# Designing an antibody Fv against an ATP synthase delta/epsilon domain protein

The target is the ATP synthase F1 complex delta/epsilon subunit N-terminal domain-containing protein from Candidatus Amesbacteria.

Target sequence: MAKLALQVEVRSRQGLMFEGELFALSSFNKTGPFDVLPTHTNFITMIKDKLTLRRQDGRTEEINVADGVMMVEGNKVKVFLGITKT

Starting Fv, numbered sequentially along each chain: VH: QVQLVQSGAEVKKPGASVKVSCKASGYIFLNYFIHWVRQAPGQGLEWMGRIIPQNNLIKYAPRLQDRVTMTRDTSTSTVYMELSSLRSEDTAVYYCASELVHYDYWGQGTTVTVSS VL: DVVMTQSPLSLPVTLGQPASISCKSSQSLLNKNGNSSLNWFQQRPGQSPRRLIYQVSYRSPGVPDRFSGSGSGTDFTLKISRVEAEDVGVYYCLQDSYYPLLFGQGTRLEIK

Structure prediction before any mutation:
């Protein structure tokens, strides 16, 4: 069975917030809640409200999101938080 | 459509074991966690443990860890919960539940009755 | 273990009126980012449970907007703005910040 992991990087204006492997990454966009898993189709979306990091051992961590962008390419995910200056 | 279908009701004597199955369909089995939760008659919900089908990592409730075993069969999209050394206090409805952050799906429940 | 205590345990409500259920944890559920992992479940008579609220305040898909959750740390509340007949059942809070996962003892909601 192939290894199923997202390779995730989360950054803010102040620098790197998270880098590593995750089971899943979950958030909200304009159409509602969504999840990213290792076999997800490539896409880019604005995100809001919360970003939930699900680790391979089942633990979760939540990061508050005022605004941000998530970019998914294969199993790689990049997230930039705090993209709007106000 | 997502379904979790559990095996049928069981009647057991004290000291025996019971194995309950939970077959998933309508979603990708490896993408979700599976929890087991039981409910004694007239009582609340008790979490028994959680299995991650993708990597077979398991966390048991400490009260039950000496008697409960959770397994999965990825070829049939099925998880199993086995409880040994049964007591009358184990009489309950046993539920499996599939979960990821925004979503949960529950089996119909399996009644296990332990009586002499 | 993190003990979850609900109040009231029995809640008779007039149809169309609001309802409120409290859940308190024996330890703070705050993580390092100021978030808590607190869920609310509904069990209608004769049915399996279903999740209504996750991460304190987010409704699960398909849950009517008359349900809302709030709270932080140790004190959490589920509110129903206008109780309908289909809301009869038992409501449970659940923390999943720490293992083992522990449910509150349940609140039975009835129409009086």
């Amino acid at each position: 069975m192939a290894k199923l992991a997202l390779q995730v990087e989360v950054r803010s204006r102040q620098g790197l917030m998270f880098e590593g492997e995750l089971f899943a990454l979950s958030s909200f966009n304009k159409t509602g809640p969504f999840d990213v898993l290792p076999t997800h189709t490539n896409f880019i979306t604005m995100i809001k409200d919360k970003l939930t990091l699900r680790r391979q051992d089942g633990r979760t961590e939540e990061i508050n999101v005022a605004d941000g962008v998530m970019m998914v390419e294969g199993n790689k995910v990049k997230v930039f938080l705090g993209i709007t200056k106000t | 459509q997502v379904q979790l279908v559990q095996s049928g009701a069981e009647v057991k004597k004290p000291g025996a074991s019971v194995k309950v199955s939970c077959k998933a369909s309508g979603y990708i089995f490896l993408n979700y966690f599976i929890h087991w939760v039981r409910q004694a008659p007239g009582q609340g919900l008790e979490w028994m443990g959680r299995i991650i089908p993708q990597n077979n990592l398991i966390k048991y409730a400490p009260r039950l860890q000496d008697r409960v075993t959770m397994t999965r069969d990825t070829s049939t999209s099925t998880v199993y919960m086995e409880l040994s050394s049964l007591r009358s206090e184990d009489t309950a409805v046993y539920y499996c539940a599939s979960e990821l952050v925004h979503y949960d799906y529950w089996g119909q429940g399996t009644t296990v009755t332990v009586s002499s | 273990d993190v003990v979850m205590t609900q109040s009231p345990l029995s809640l008779p409500v007039t149809l169309g009126q609001p309802a409120s259920i409290s859940c308190k944890s024996s330890q703070s559920l705050l993580n390092k980012n100021g978030n808590s992992s607190l869920n609310w479940f509904q069990q209608r008579p004769g049915q399996s449970p279903r999740r209504l609220i996750y991460q304190v305040s987010y409704r699960s898909p398909g849950v009517p907007d008359r349900f809302s959750g709030s709270g932080s740390g140790t004190d959490f509340t589920l509110k129903i703005s206008r109780v309908e007949a289909e809301d009869v059942g038992v409501y449970y809070c659940l923390q999943d910040s720490y293992y083992p996962l522990l449910f509150g003892q349940g609140t039975r909601l009835e129409i009086k």

All structures and changes in binding described here are computed, not measured.

## Heavy-chain CDR1 and CDR2

Heavy-chain L57 rests against target D57. Is L57N predicted to be a gain-of-affinity mutation?

Result: Yes, predicted affinity improves, and this variant becomes the running best. The asparagine only grazes target Q56 and D57, while heavy-chain I52 gains contact with target F23. A polar amide probably suits this acidic loop better than leucine does.

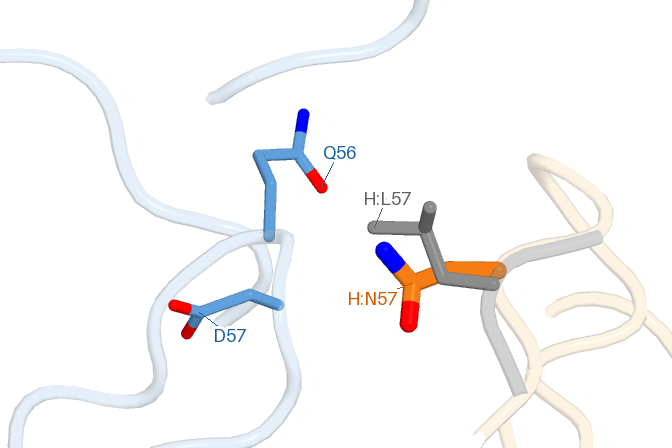
Heavy-chain L57N beside target Q56 and D57, with the old side chain gray, the new one orange and target residues blue. Each close-up shows one of several predicted models, with close polar atoms joined by dashes; the description keeps to bonds found in a majority of the models.

Heavy-chain N55 hydrogen-bonds to the backbone of target Q56. Would the N55S variant outcompete the running best?

Result: No, it is predicted to lose by a wide margin. The antibody can no longer be placed reliably on the target. Serine may be too short to replace the amide's hydrogen bond.

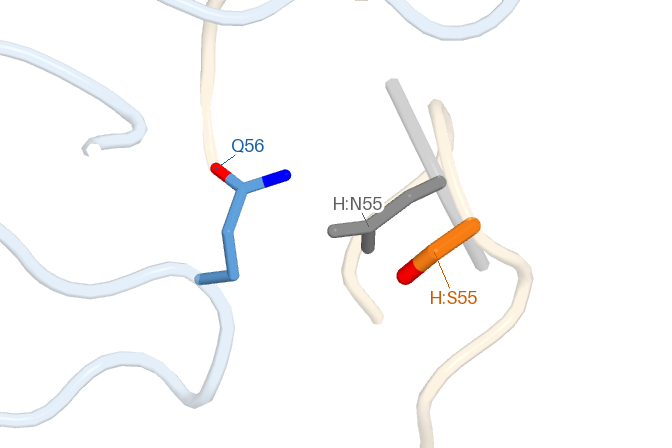
Heavy-chain N55S beside target Q56.

Heavy-chain N31 lies against target L37. How does predicted affinity change with N31E?

Result: Predicted affinity falls, and the mutation is dropped. Glutamate still touches L37, and heavy-chain T74 gains contact with target M1. The likely cost is an unpaired charge beside a hydrophobic side chain.

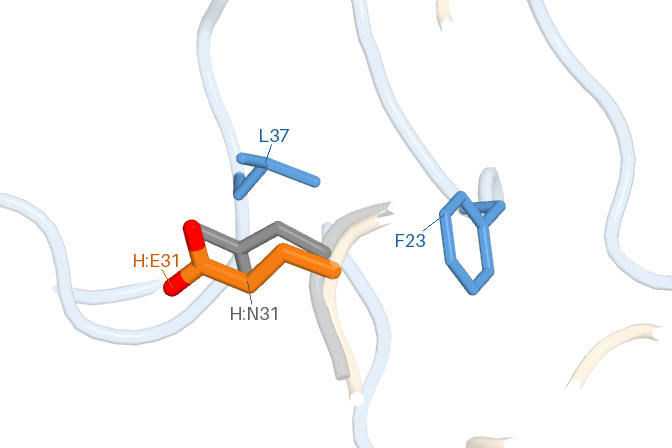
Heavy-chain N31E with target F23 and L37.

Heavy-chain N31 contacts target L37, heavy-chain F33 covers target F23, R54 and G58, and heavy-chain R50 hydrogen-bonds to the target's D57 backbone. Light-chain Y99 skims target D57, G58 and R59. If heavy-chain N31G/F33L/R50H and light-chain Y99W were made, would binding suffer?

Result: No, predicted binding improves, and all four mutations join the running best. On the heavy chain, G31 brushes target F23 and L37, L33 keeps target F23 and R54, and H50 just reaches target D57. Light-chain W99 lies against target R59, and heavy-chain I28 and N57 settle against target L37 and D57, respectively. Smaller heavy-chain side chains may ease the fit, but no single mutation can be credited.

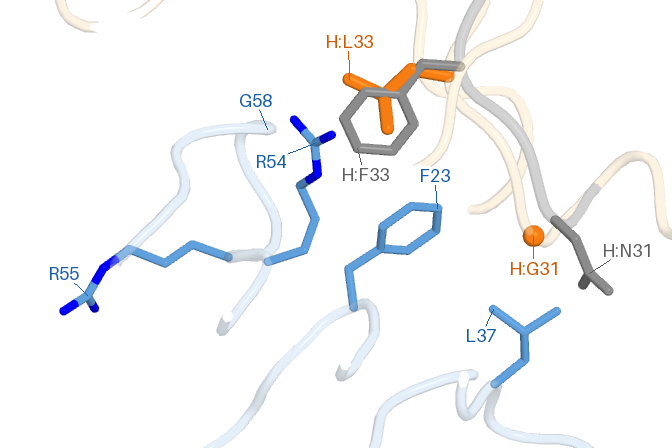
Heavy-chain N31G/F33L with target F23, L37, R54 and G58.

## The hydrophobic patches at target F28 and F23

Heavy-chain H102 nestles among target S26, S27, F28, P33 and F34, hydrogen-bonding to the backbones of S27 and F34. Light-chain W99 contacts target R59. Is binding increased, decreased or unchanged by heavy-chain H102F with light-chain W99Y?

Result: Predicted binding is greatly decreased, and no dependable model of the complex emerges. Phenylalanine cannot make histidine's side-chain hydrogen bonds, a plausible cause, although this variant does not separate the two mutations.

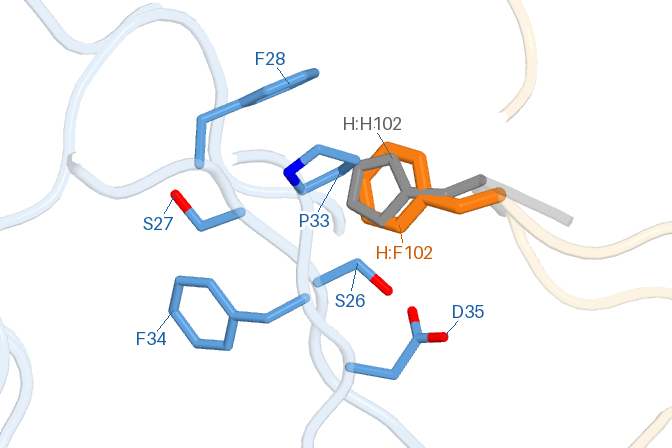
Heavy-chain H102F with target S26, S27, F28, P33 and F34.

Heavy-chain L30 grazes target L4 and F23, heavy-chain L33 contacts target F23 and R54, and heavy-chain I52 contacts target F23 and D57. Light-chain framework residue Y54 brushes target F28 and P33. Does heavy-chain L30V/L33I/I52R with light-chain Y54H bring a gain in affinity?

Result: No, predicted affinity drops sharply, and the antibody's placement becomes uncertain. A long, charged arginine may fit poorly beside target F23, but any of the four mutations could contribute.

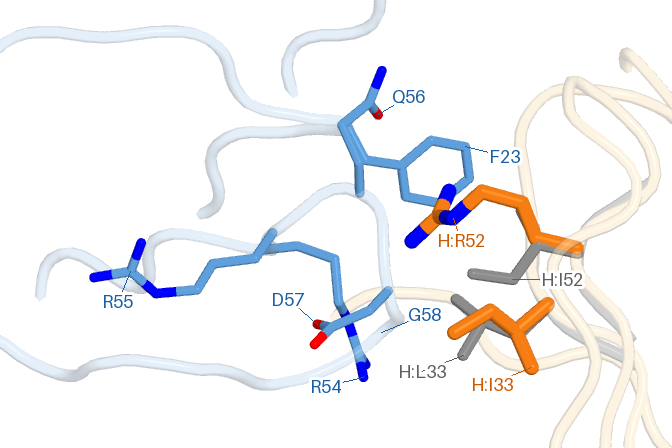
Heavy-chain L33I/I52R, laid onto the earlier design's pose, with target F23, R54 and D57.

On the heavy chain, G31 lightly touches target F23 and L37, Y32 skims target F23 and D35, and L33 meets target F23 and R54. Light-chain W99 rests on target R59. Would heavy-chain G31L/Y32W/L33I with light-chain W99D outcompete the running best?

Result: No, it is expected to lose heavily. Heavy-chain L31 reaches target L37 and P38, while heavy-chain I28 loses L37. Heavy-chain W32 only grazes target F23, and heavy-chain I33 keeps leucine's partners. Light-chain D99 forms a salt bridge with target R59, but that arginine now lies near the like-charged heavy-chain K59. Repulsion and added bulk in CDR1 may outweigh the new bridge.

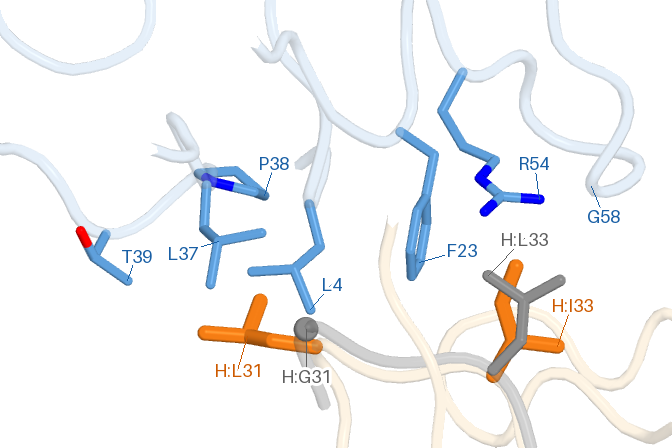
Heavy-chain G31L/L33I with target F23, L37, P38 and R54.

## The polar faces of the target's strands

Light-chain S37 just reaches target E62, and light-chain Y58 lies across target F28, D49 and K50. What happens to predicted affinity with S37Y/Y58D?

Result: Predicted affinity falls. Light-chain D58 forms a salt bridge with target K50, while light-chain Y37 merely skims target T60, E61 and E62. The antibody shifts: heavy-chain Y32 gains target D35 and R54, but heavy-chain E99 loses its salt bridge to R54, and heavy-chain L33 and N57 lose target R54 and D57, respectively. The new ion pair probably cannot repay these losses and the missing aromatic contact.

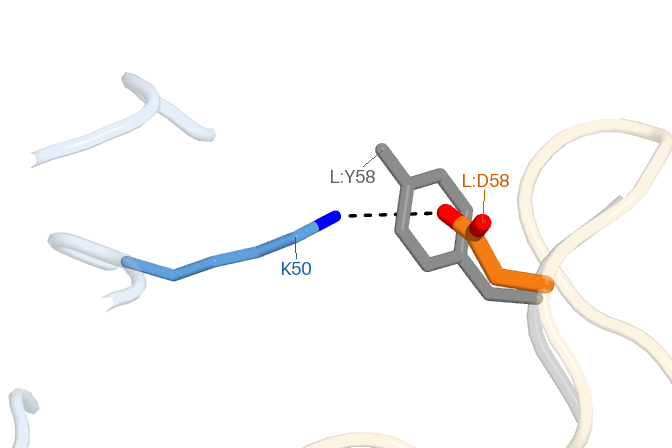
Light-chain Y58D beside target K50, with the old binder laid onto the new pose.

Heavy-chain N57 contacts target D57, and heavy-chain V101 sits against target S26 and T52. If N57T/V101S were made, would binding suffer?

Result: Yes, predicted binding suffers badly. The threonine keeps target D57, and the serine hydrogen-bonds to target D35 through both backbone and side chain. Contacts also appear with target P38, Q56 and E62. However, heavy-chain L33 and E99 lose target R54, and heavy-chain H102 loses target S26. Valine may help seat CDR3, although its role is not isolated here.

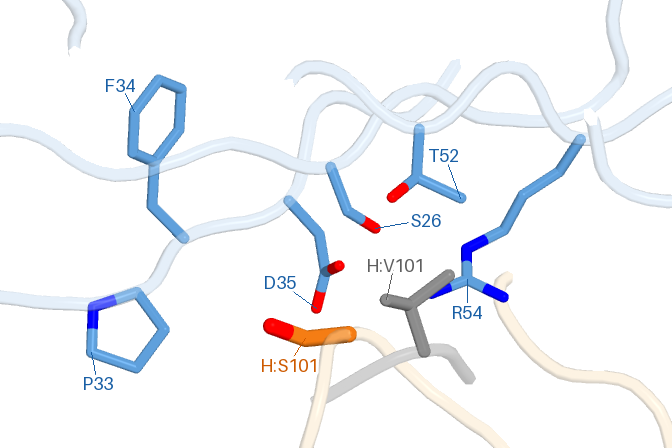
Heavy-chain V101S with target S26, D35, T52 and R54.

Light-chain N33 hydrogen-bonds to target E61 and the E62 backbone, while light-chain Y58 covers target F28, D49 and K50. Does N33F/Y58W leave binding increased, decreased or unchanged?

Result: Predicted binding is decreased. The phenylalanine trades hydrogen bonds for packing against target M17, E61 and I63, and the tryptophan keeps tyrosine's partners. Heavy-chain Y32 gains target D35 as heavy-chain L100 loses it, and heavy-chain H102 loses its bonds to the target's S27 and F34 backbones. The added hydrophobic contact seems a poor substitute for the lost hydrogen bonds.

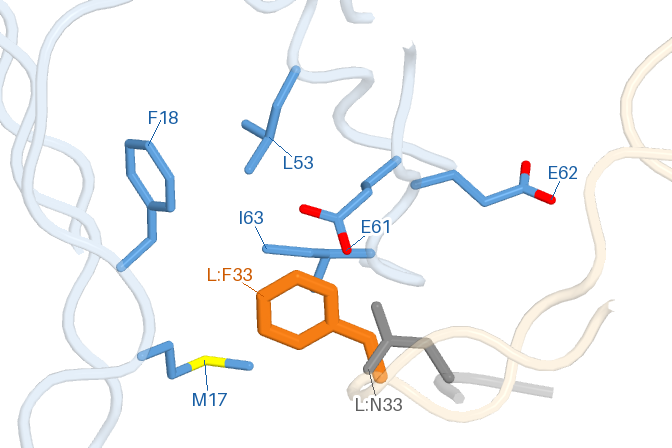
Light-chain N33F with target M17, E61, E62 and I63.

## The CDR3 loops and the surrounding rim

Heavy-chain I28 contacts target L37, and heavy-chain N55 bonds to the target's Q56 backbone. Light-chain Y54 grazes target F28 and P33, and light-chain W99 meets target R59. Is heavy-chain I28V/N55V with light-chain Y54L/W99P a gain-of-affinity combination?

Result: No, it greatly reduces predicted affinity and leaves no trustworthy bound arrangement. Losing the heavy-chain N55 amide may matter, as with N55S, and proline could distort light-chain CDR3.

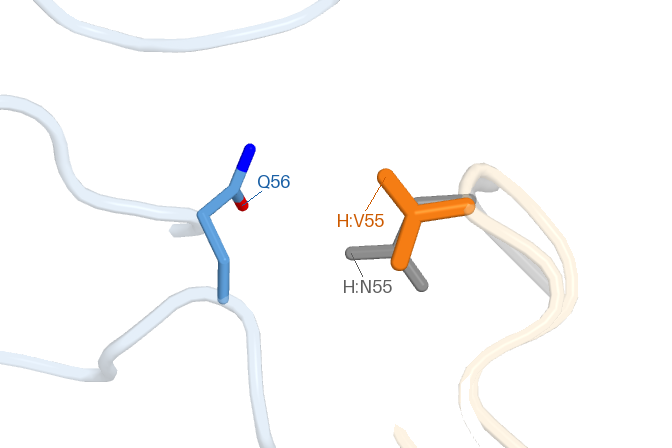
Heavy-chain N55V, laid onto the earlier design's pose, beside target Q56.

Heavy-chain L100 presses against target A24 and D35, while light-chain D96 has no lasting target contact. Would heavy-chain L100N with light-chain D96T outcompete the running best?

Result: Yes, it is predicted to, and it becomes the running best. Heavy-chain N100 hydrogen-bonds to target D35. Further hydrogen bonds link heavy-chain N55 to target Q56 and light-chain S37 to target E62, and light-chain N35 gains packing against target K50. An amide probably suits D35 better than leucine does, though D96T may help indirectly.

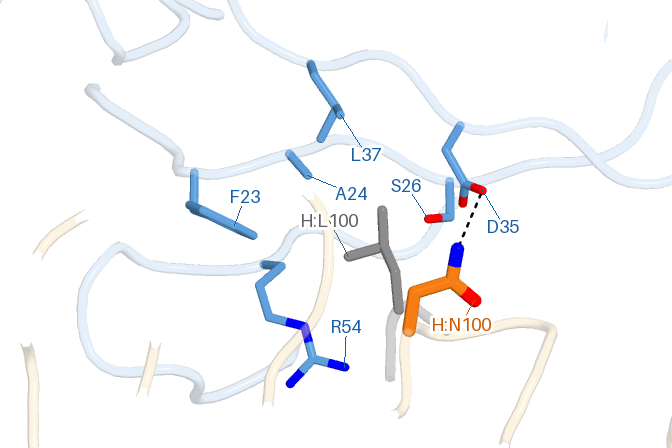
Heavy-chain L100N with target A24, D35 and R54.

Light-chain W99 now contacts target D57 and R59. How does predicted affinity respond to W99Y?

Result: Predicted affinity holds about steady, and tryptophan stays. Tyrosine keeps R59 but not D57, and heavy-chain H50 loses a hydrogen bond to the target's D57 backbone. Either aromatic ring appears adequate, which points toward heavy-chain H102F as the likelier cause of the earlier loss when paired with W99Y.

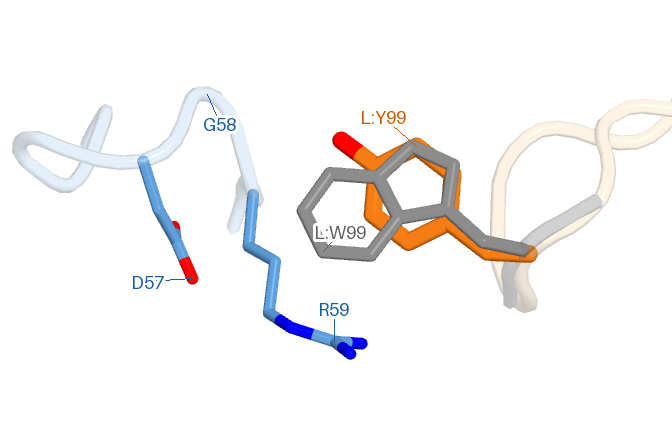
Light-chain W99Y with target D57, G58 and R59.

Light-chain Y98 makes no consistent contact with the target. If Y98L were made, would binding suffer?

Result: No, predicted binding is about the same, and the running best keeps tyrosine. Leucine does not engage the target either, which probably explains the tolerance, although light-chain N35 loses its packing against target K50.

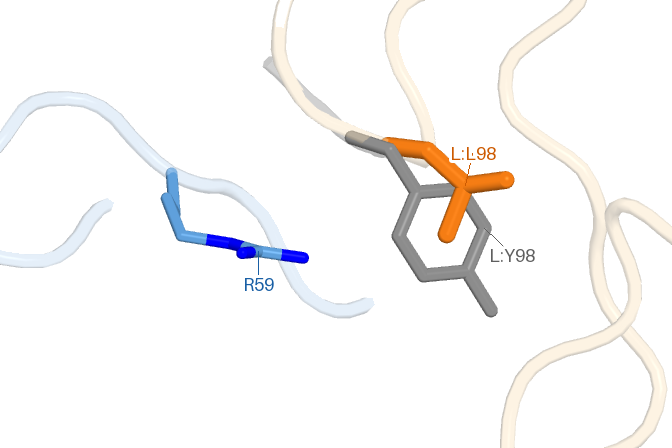
Light-chain Y98L with target R59.

Heavy-chain I28 now only brushes target L37. Light-chain N35 hydrogen-bonds to target K50, N64 and the E62 backbone. Light-chain Q55 bonds to target T52 and touches E62, and light-chain Y58 covers target F28, D49 and K50. Is binding increased, decreased or unchanged by heavy-chain I28S with light-chain N35A/Q55I/Y58W?

Result: Predicted binding is decreased. The serine makes no stable contact, the alanine touches target E62, the isoleucine touches target K50 and E62, and the tryptophan keeps tyrosine's partners. Hydrogen bonds also vanish between heavy-chain N55 and target Q56, and between light-chain N31 and target E62. Thinning this polar network is the likely cost.

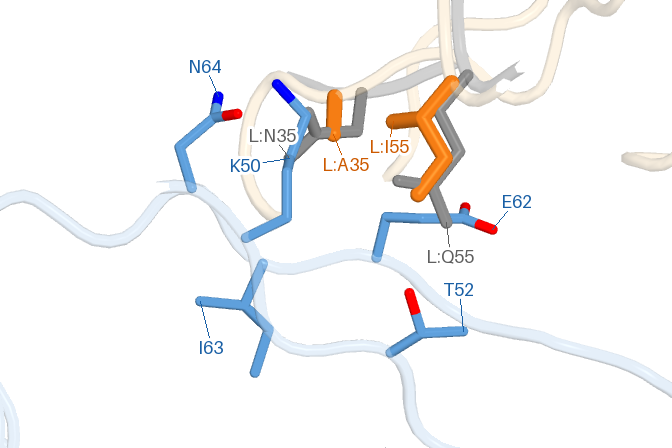
Light-chain N35A/Q55I with target K50, T52, E62 and N64.

## The whole interface

The best design overall carries heavy-chain N31G/F33L/R50H/L57N/L100N and light-chain D96T/Y99W. It is predicted to bind far better than the starting Fv, with a confidently modelled interface.

Final sequence: VH: QVQLVQSGAEVKKPGASVKVSCKASGYIFLGYLIHWVRQAPGQGLEWMGHIIPQNNNIKYAPRLQDRVTMTRDTSTSTVYMELSSLRSEDTAVYYCASENVHYDYWGQGTTVTVSS VL: DVVMTQSPLSLPVTLGQPASISCKSSQSLLNKNGNSSLNWFQQRPGQSPRRLIYQVSYRSPGVPDRFSGSGSGTDFTLKISRVEAEDVGVYYCLQTSYWPLLFGQGTRLEIK

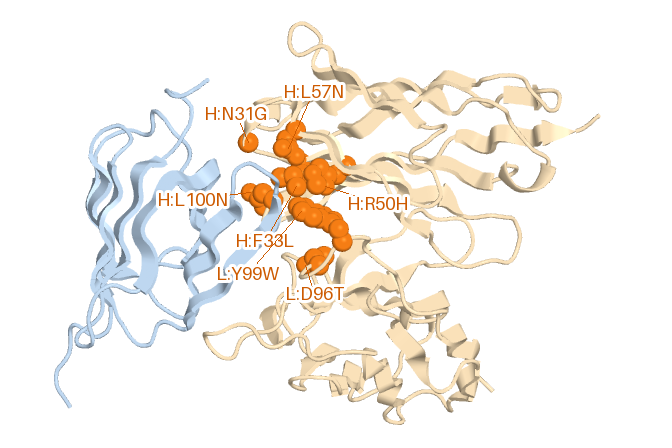
The final complex, with the target pale blue, the binder pale orange and side chains that differ from the start as orange spheres.

In heavy-chain CDR3, the predictions favor an acid at 99 for target R54, an amide at 100 for target D35, valine at 101 against target S26 and T52, and histidine at 102 for the target's S27 backbone. Elsewhere on the heavy chain, they favor asparagines at 55 and 57 beside target Q56 and D57. Aliphatic L33 and I52, a tiny G31 and a histidine at 50 complete that side, though these are supported only in combination.

On the light chain, the predictions favor amides at 33, 35 and 55 for target K50, T52, E61, E62 and N64, alongside the untested salt bridge from light-chain K32 to target E61. Tyrosine remains at light-chain 58 over target F28, and either tryptophan or tyrosine serves at light-chain 99 against target R59.

The predictions argue against charge or bulk at heavy-chain 31, replacing hydrogen-bonding side chains with hydrophobic ones, and adding polar contacts at the expense of the salt bridge to target R54.